# Changing a nanobody against citrate lyase acyl carrier protein

The target, citrate lyase acyl carrier protein from Lutibacter: MEIIRKSQSGSFESSDIIILIEPVEPNSGRNIDIDSSVMLEYGTTIKELIISKLDSYNISDIHLIAKDKGALELTINARLETAIKRACNIQKATMA

The starting nanobody: EVQLVESGGGLVQAGGSLRLSCVASGITISKNLMAWYRQPPGNERDWVATIVKKSIFYADSVKGRFTVSRDNAKNTLYLQMNSLEPEDTATYYCWDFDDDIWGQGTLVTVSS

This is the structural model for those sequences.
């Protein structure tokens, strides 16, 4: 999948996370900016969730901004899914 | 003391334009994630737009009609609203995510 438009998901409320996505030039790689006001250690967990989701969609080029106010992993995954789907064109799976 | 103060709301005919301002005092907003929200009468607040650094994000309902900008010298966030529709009638709030501060809101009424 390719990121072709800007998107946002989530809210600014406690126990939620905001995911902001924008396209970058082809072959620019992943630029992932994470800010969690709750715990520094939670930032590593959020990054792992983001990378796992991007890998599952085979997304190589993205600018993703995550601003966390203490979201649960289920919430983070849901917001990522929504933001990615809003930002992408759907592509058929590769046969190889 | 830290506060955000919105202004520029009022009554406008459909198809018209307004520019809202959000002036920050006691904080510098130039690098903060800032957002515009609106609350239609009798409804919940809806997201309108977000600005973080040079990146600007819009809700689908306002994309192409609304423009966010930031004047760092005046510590002010703007919302330029063009091609206004009656559905844009709401109290508009600015929000500073980094400091978790809301403004008091400014009422926009779009008449048909």
């Amino acid at each position: 999948m390719e990121i072709i438009r800007k998107s946002q998901s989530g809210s600014f409320e406690s126990s939620d996370i905001i995911i902001l996505i924008e396209p970058v030039e082809p072959n620019s790689g992943r630029n992932i900016d994470i800010d969690s006001s709750v715990m520094l250690e939670y930032g590593t967990t959020i990054k792992e969730l983001i990378i796992s989701k991007l890998d599952s969609y085979n997304i190589s080029d993205i600018h993703l901004i995550a601003k966390d106010k203490g979201a649960l992993e289920l919430t983070i995954n849901a917001r990522l899914e929504t933001a990615i789907k809003r930002a992408c064109n759907i592509q058929k799976a590769t046969m190889a | 003391e830290v506060q955000l103060v919105e202004s520029g709301g009022g009554l406008v005919q459909a198809g018209g334009s307004l520019r809202l301002s959000c002036v920050a005092s006691g904080i510098t907003i130039s690098k903060n994630l800032m957002a515009w929200y609106r609350q239609p009468p009798g409804n919940e607040r809806d997201w309108v737009a977000t600005i973080v650094k040079k990146s600007i994000f819009y809700a689908d309902s306002v994309k192409g009609r609304f423009t966010v900008s930031r004047d760092n010298a005046k510590n002010t966030l703007y919302l330029q609203m063009n091609s206004l529709e009656p559905e844009d009638t709401a109290t508009y709030y600015c929000w500073d995510f980094d400091d978790d501060i809301w403004g008091q809101g400014t009422l926009v009424t779009v008449s048909s």

The site lies mostly on the target's strands, where nonpolar I18, L20, I21 and I65 mix with polar Q8 and H63, acidic E22, D33 and D35, and basic K67 and K69. Loops contribute K6 and F12, among others. Numbering is sequential along each chain, with no antibody scheme.

Every structure and outcome here is computed, and none is measured. Each round changes the template, meaning the best design so far.

## Round 1: F57T

Does the F57T variant bind more tightly than the template?

Prediction: No, far less tightly. The binder's F57, in CDR2, rests against the target's K6, L20 and E22. With threonine, no reliable complex emerges, perhaps because a small polar group cannot cover that surface.

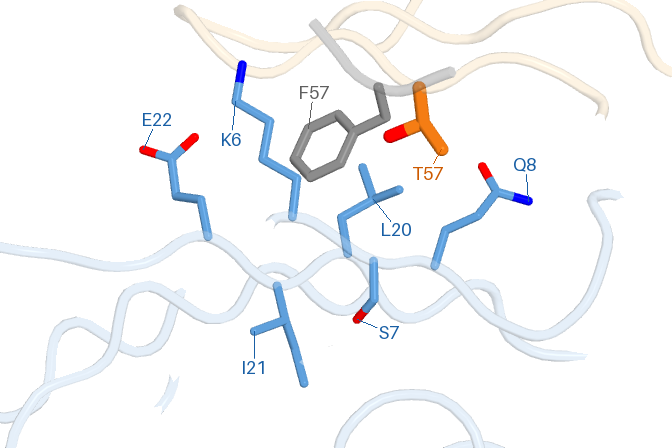
F57T near the target's K6, L20 and E22, with the old side chain gray, the new one orange and target residues blue. Here and below, any dashes link polar atoms that lie close in one sampled model; the text goes by what most predictions agree on, which may be fewer bonds.

## Round 2: D100N

How does D100N affect affinity?

Prediction: Affinity decreases. The binder's D100, in CDR3, only grazes the target's K69, yet the amide variant has no dependable placement. Lost charge attraction may contribute, though so faint a contact explains little.

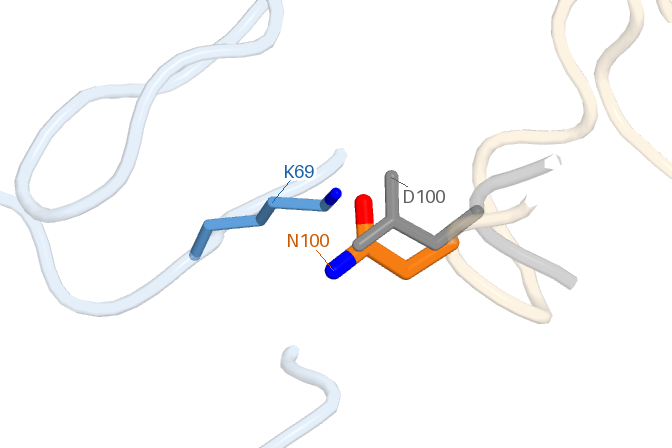
D100N beside the target's K69.

## Round 3: A35Y

Is A35Y a neutral change for binding?

Prediction: No, it is detrimental. The binder's small A35, in CDR1, touches the target's F12. Tyrosine leaves the binding position uncertain, possibly because its ring lacks room.

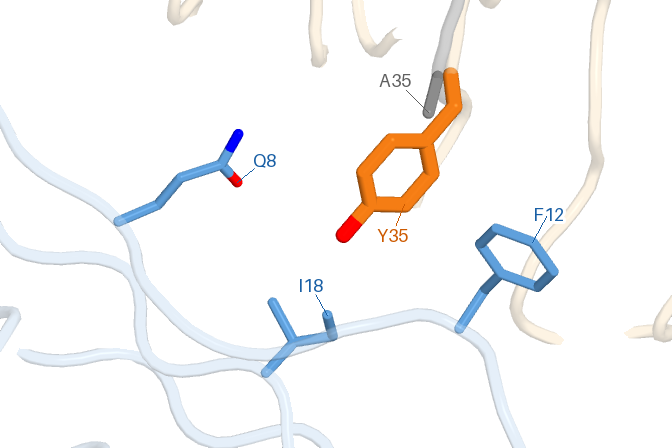
A35Y with the target's Q8, F12 and I18.

## Round 4: F57Y

Is the F57Y variant a stronger or weaker binder than the template?

Prediction: Weaker. Tyrosine only adds a hydroxyl to the ring lying on the target's K6, L20 and E22, but the complex becomes uncertain. The hydroxyl may be hard to accommodate there.

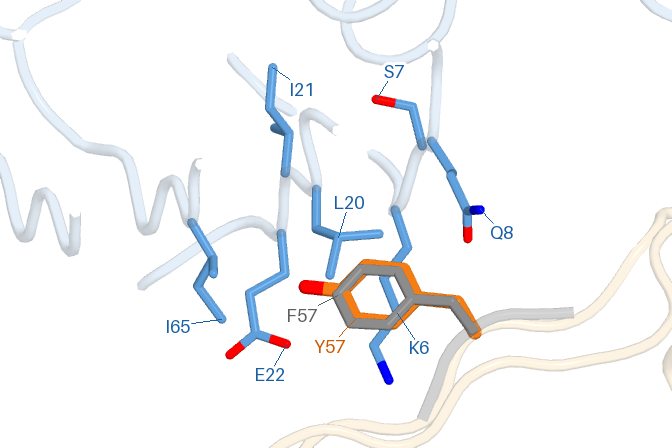
F57Y among the target's K6, L20, E22 and I65.

## Round 5: I56T and Y58H

Good or bad for binding: I56T with Y58H?

Prediction: Good. In the binder's CDR2, T56 keeps the backbone hydrogen bond that I56 makes to the target's K6. Neither tyrosine nor histidine at 58 touches the target consistently. These contacts do not explain the gain, and neither change can be credited alone. Both enter the template.

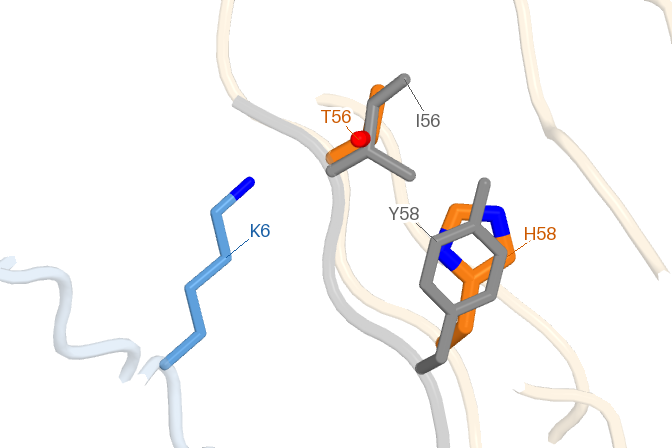
I56T and Y58H with the target's K6.

## Round 6: F57Y

With T56 and H58 in place, does F57Y tighten binding?

Prediction: No, it loosens it greatly. The template's F57 lies against the target's K6 and L20, and tyrosine again yields no convincing complex. The new neighbors do not rescue it.

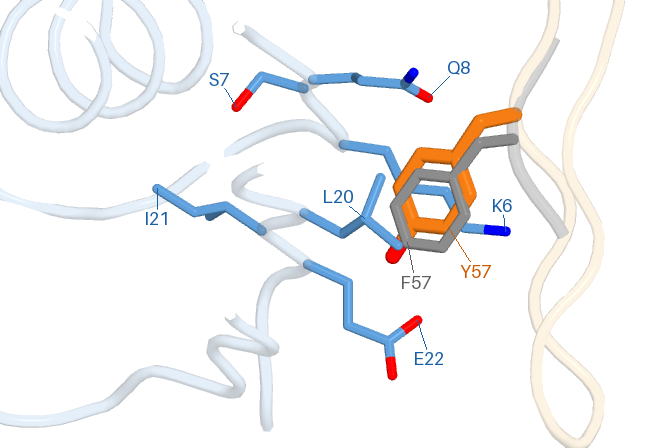
F57Y near the target's K6, L20 and I21.

## Round 7: N32R and L33F

What do N32R and L33F together do to affinity?

Prediction: Affinity decreases. In the binder's CDR1, residue 32 has no lasting target contact before or after. F33 keeps leucine's contacts with the target's F12 and K67 and adds L20, but the binder's D98 loses its salt bridge to K67. That loss may outweigh the extra packing, though either change could be responsible.

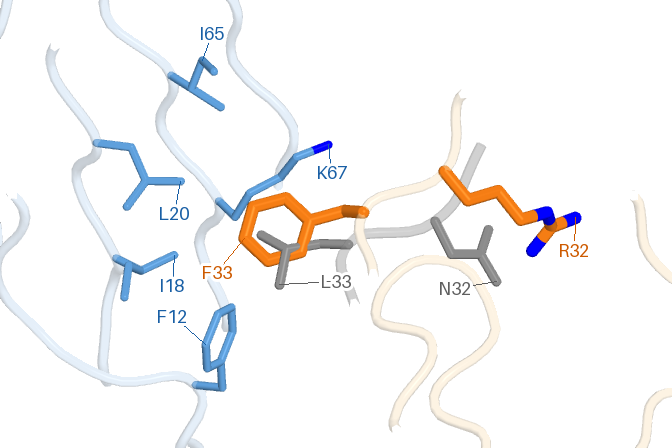
N32R and L33F with the target's F12, L20 and K67.

## Round 8: F97V

Is F97V neutral as far as binding goes?

Prediction: Yes, about neutral. The binder's F97, in CDR3, lies against the target's F12, K67 and K69, with a backbone hydrogen bond to K69. Valine retains only the F12 contact, suggesting that the ring gains little from the lysines. The template keeps F97.

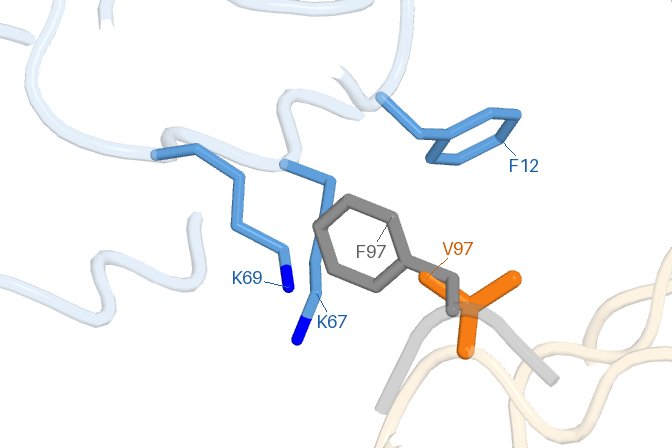
F97V with the target's F12, K67 and K69.

## Round 9: F97E

Does F97E make a stronger or weaker binder?

Prediction: Stronger. Glutamate still touches the target's F12 and replaces phenylalanine's lysine contacts with salt bridges to K67 and K69. It sits near the target's like-charged D35, while the binder's D98 no longer does, and the binder's T56 gains a hydrogen bond to K6. Since valine brings no gain, charge pairing is the likely benefit. E97 joins the template.

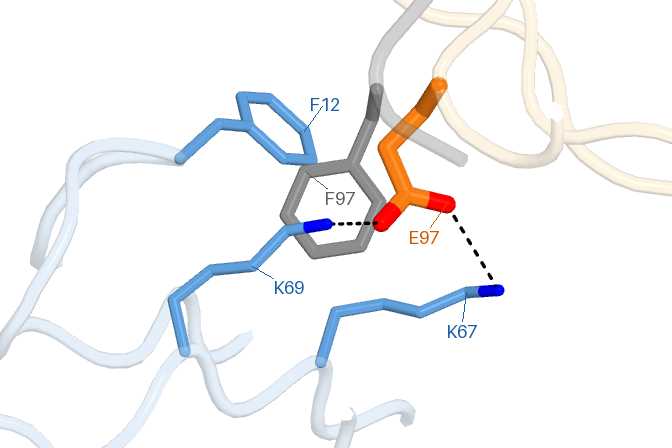
F97E with the target's F12, K67 and K69.

## Round 10: D98G

Is D98G good or bad for binding?

Prediction: Very bad. The binder's D98 forms a salt bridge with the target's K67, whereas glycine makes no lasting contact. The binder's E97 loses its bridge to K67 too, so the aspartate may both supply charge and steady CDR3.

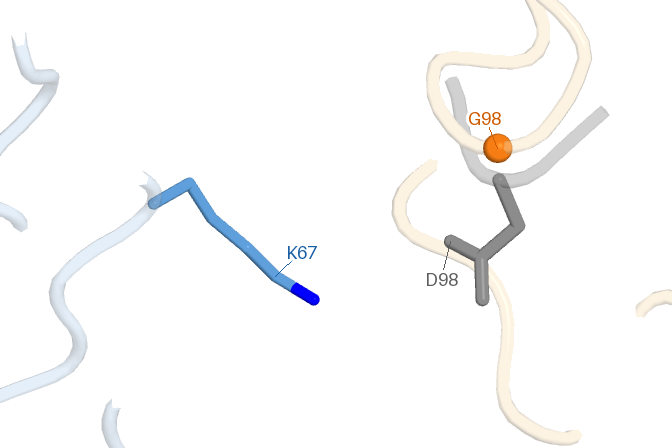
D98G beside the target's K67.

## Round 11: L33R and F57V

Does the variant with L33R and F57V bind more tightly than the template?

Prediction: No, much less tightly. The binder's L33 contacts the target's F12 and K67, and its F57 covers K6, L20 and I21. The variant has no reliable placement. Arginine might repel K67 and valine might cover too little, but their effects cannot be separated.

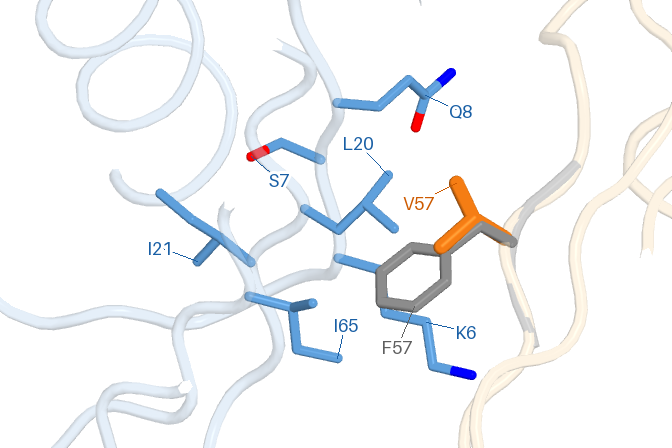
F57V near the target's K6, L20 and I21, with the variant laid onto the earlier design's pose.

## Round 12: V52T

What is the effect of V52T on affinity?

Prediction: Affinity increases greatly. The binder's V52, in CDR2, only brushes the target's I65. Threonine is similar in size but has a hydroxyl, and it hydrogen-bonds to the target's E22 while fitting against E22 and H63.

The binder also shifts. Its L33 leaves the target's F12 and K67 for D33 and I65, its framework Y37 gains a hydrogen bond to K67, and T56 loses the bond to K6 gained in round 9. The benefit probably reflects both the new polar anchor and this resettling. T52 enters the template.

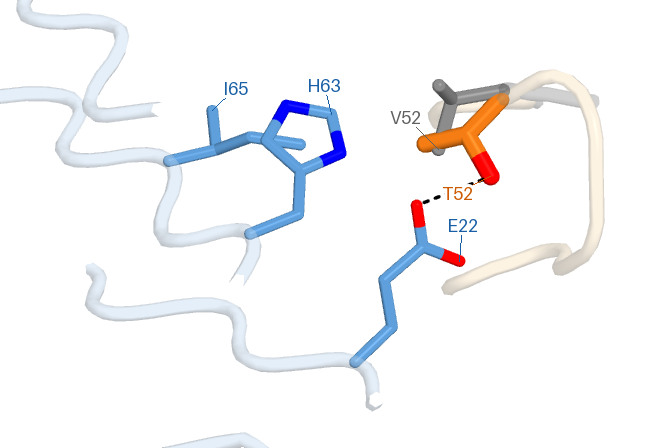
V52T with the target's E22, H63 and I65, the old binder laid onto the new pose.

## Round 13: L33I and E97A

Are L33I and E97A, taken together, neutral for binding?

Prediction: No, they are detrimental. The binder's I33 keeps leucine's contacts with the target's D33 and I65 and adds H63. Alanine at 97 gives up the salt bridge to K67 and has no steady contact. The binder's D98 is no longer near the target's like-charged D33, yet the variant still fares worse. The missing bridge is a plausible cause, but neither change is tested alone.

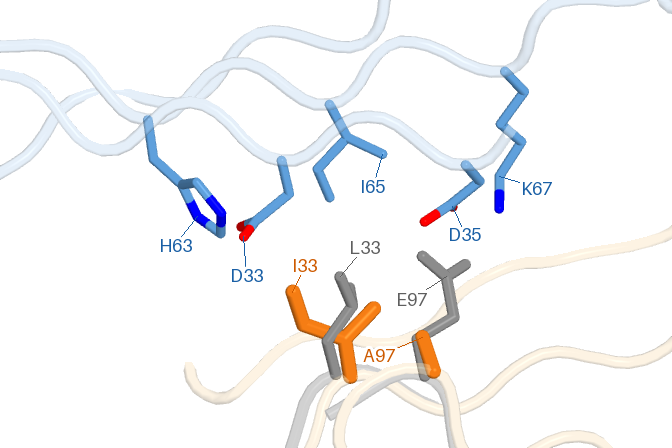
L33I and E97A with the target's D33, H63, I65 and K67.

## Round 14: F57Q

Is the F57Q variant stronger or weaker than the template?

Prediction: Much weaker. The binder's F57 still sits on the target's K6, L20 and I21, and glutamine gives no trustworthy complex. A flexible, polar side chain seems a poor substitute on this largely nonpolar patch.

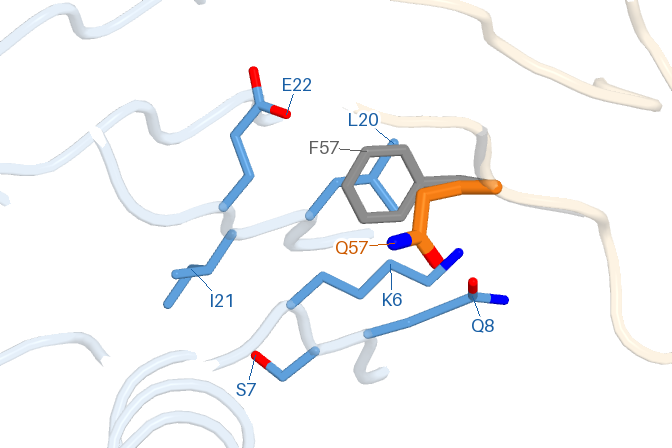
F57Q near the target's K6, L20 and I21, with the variant laid onto the earlier design's pose.

## Round 15: F57I

Good or bad for binding: F57I?

Prediction: Very bad. Isoleucine is nonpolar, like the ring it replaces against the target's K6, L20 and I21, but the binder finds no dependable position. Hydrophobicity alone appears insufficient, and phenylalanine's size and flat shape probably matter.

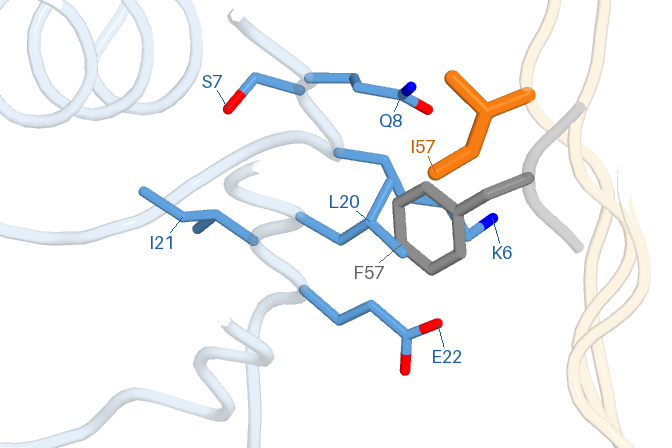
F57I near the target's K6, L20 and I21.

## Round 16: T52K

Does the T52K variant bind more tightly than the template?

Prediction: No, far less tightly. The binder's T52 hydrogen-bonds to the target's E22 and nestles against H63. Lysine could in principle pair with E22, but the complex becomes uncertain. Its long side chain may not fit where compact threonine does.

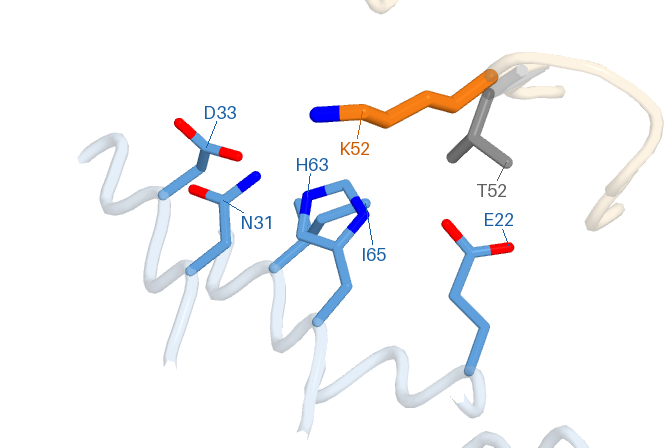
T52K near the target's E22, D33 and H63, with the variant laid onto the earlier design's pose.

## What this target wants from a binder

The best design comes from round 12 and carries V52T, I56T, Y58H and F97E. It is predicted to bind far better than the starting nanobody, with a confidently modelled interface.

Its sequence: EVQLVESGGGLVQAGGSLRLSCVASGITISKNLMAWYRQPPGNERDWVATITKKSTFHADSVKGRFTVSRDNAKNTLYLQMNSLEPEDTATYYCWDEDDDIWGQGTLVTVSS

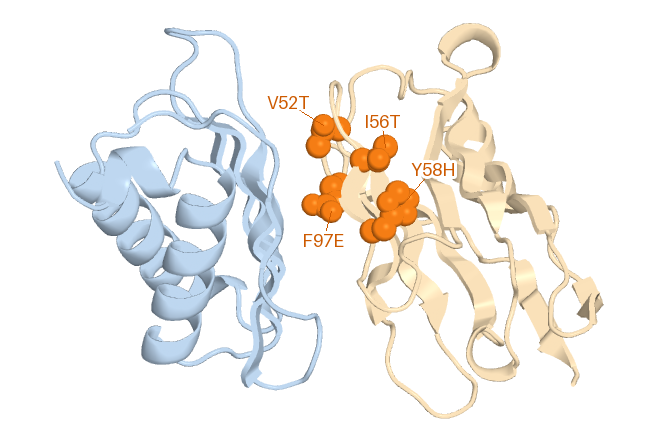
The final complex, with the target pale blue, the binder pale orange and side chains that differ from the start as orange spheres.

In CDR2, the predictions favor phenylalanine at 57 over the target's K6, L20 and I21, and small, polar threonine at 52 facing E22 and H63. The binder's S55 also hydrogen-bonds to E22, while T56 and H58, favored as a pair, make backbone hydrogen bonds to the target's K6 and Q8.

In CDR3, they favor acidic side chains. The binder's E97 pairs with the target's K67. D98 and D100 also look worth keeping, although both are tested only before the shift, and D98 ends up near the target's like-charged D33.

The framework contributes modelled contacts that no round tests directly. The binder's W47 spans the target's Q8, F12, I18, L20 and K67, its Y37 meets F12 and K67, and its E44 forms a salt bridge with K69.

The predictions argue against replacing the binder's F57, even with tyrosine, and against tyrosine at 35, lysine at 52 or removing charge from CDR3. Every paired change involving L33 also fares worse, even when it adds a contact, so extra packing alone is no sign of a better design.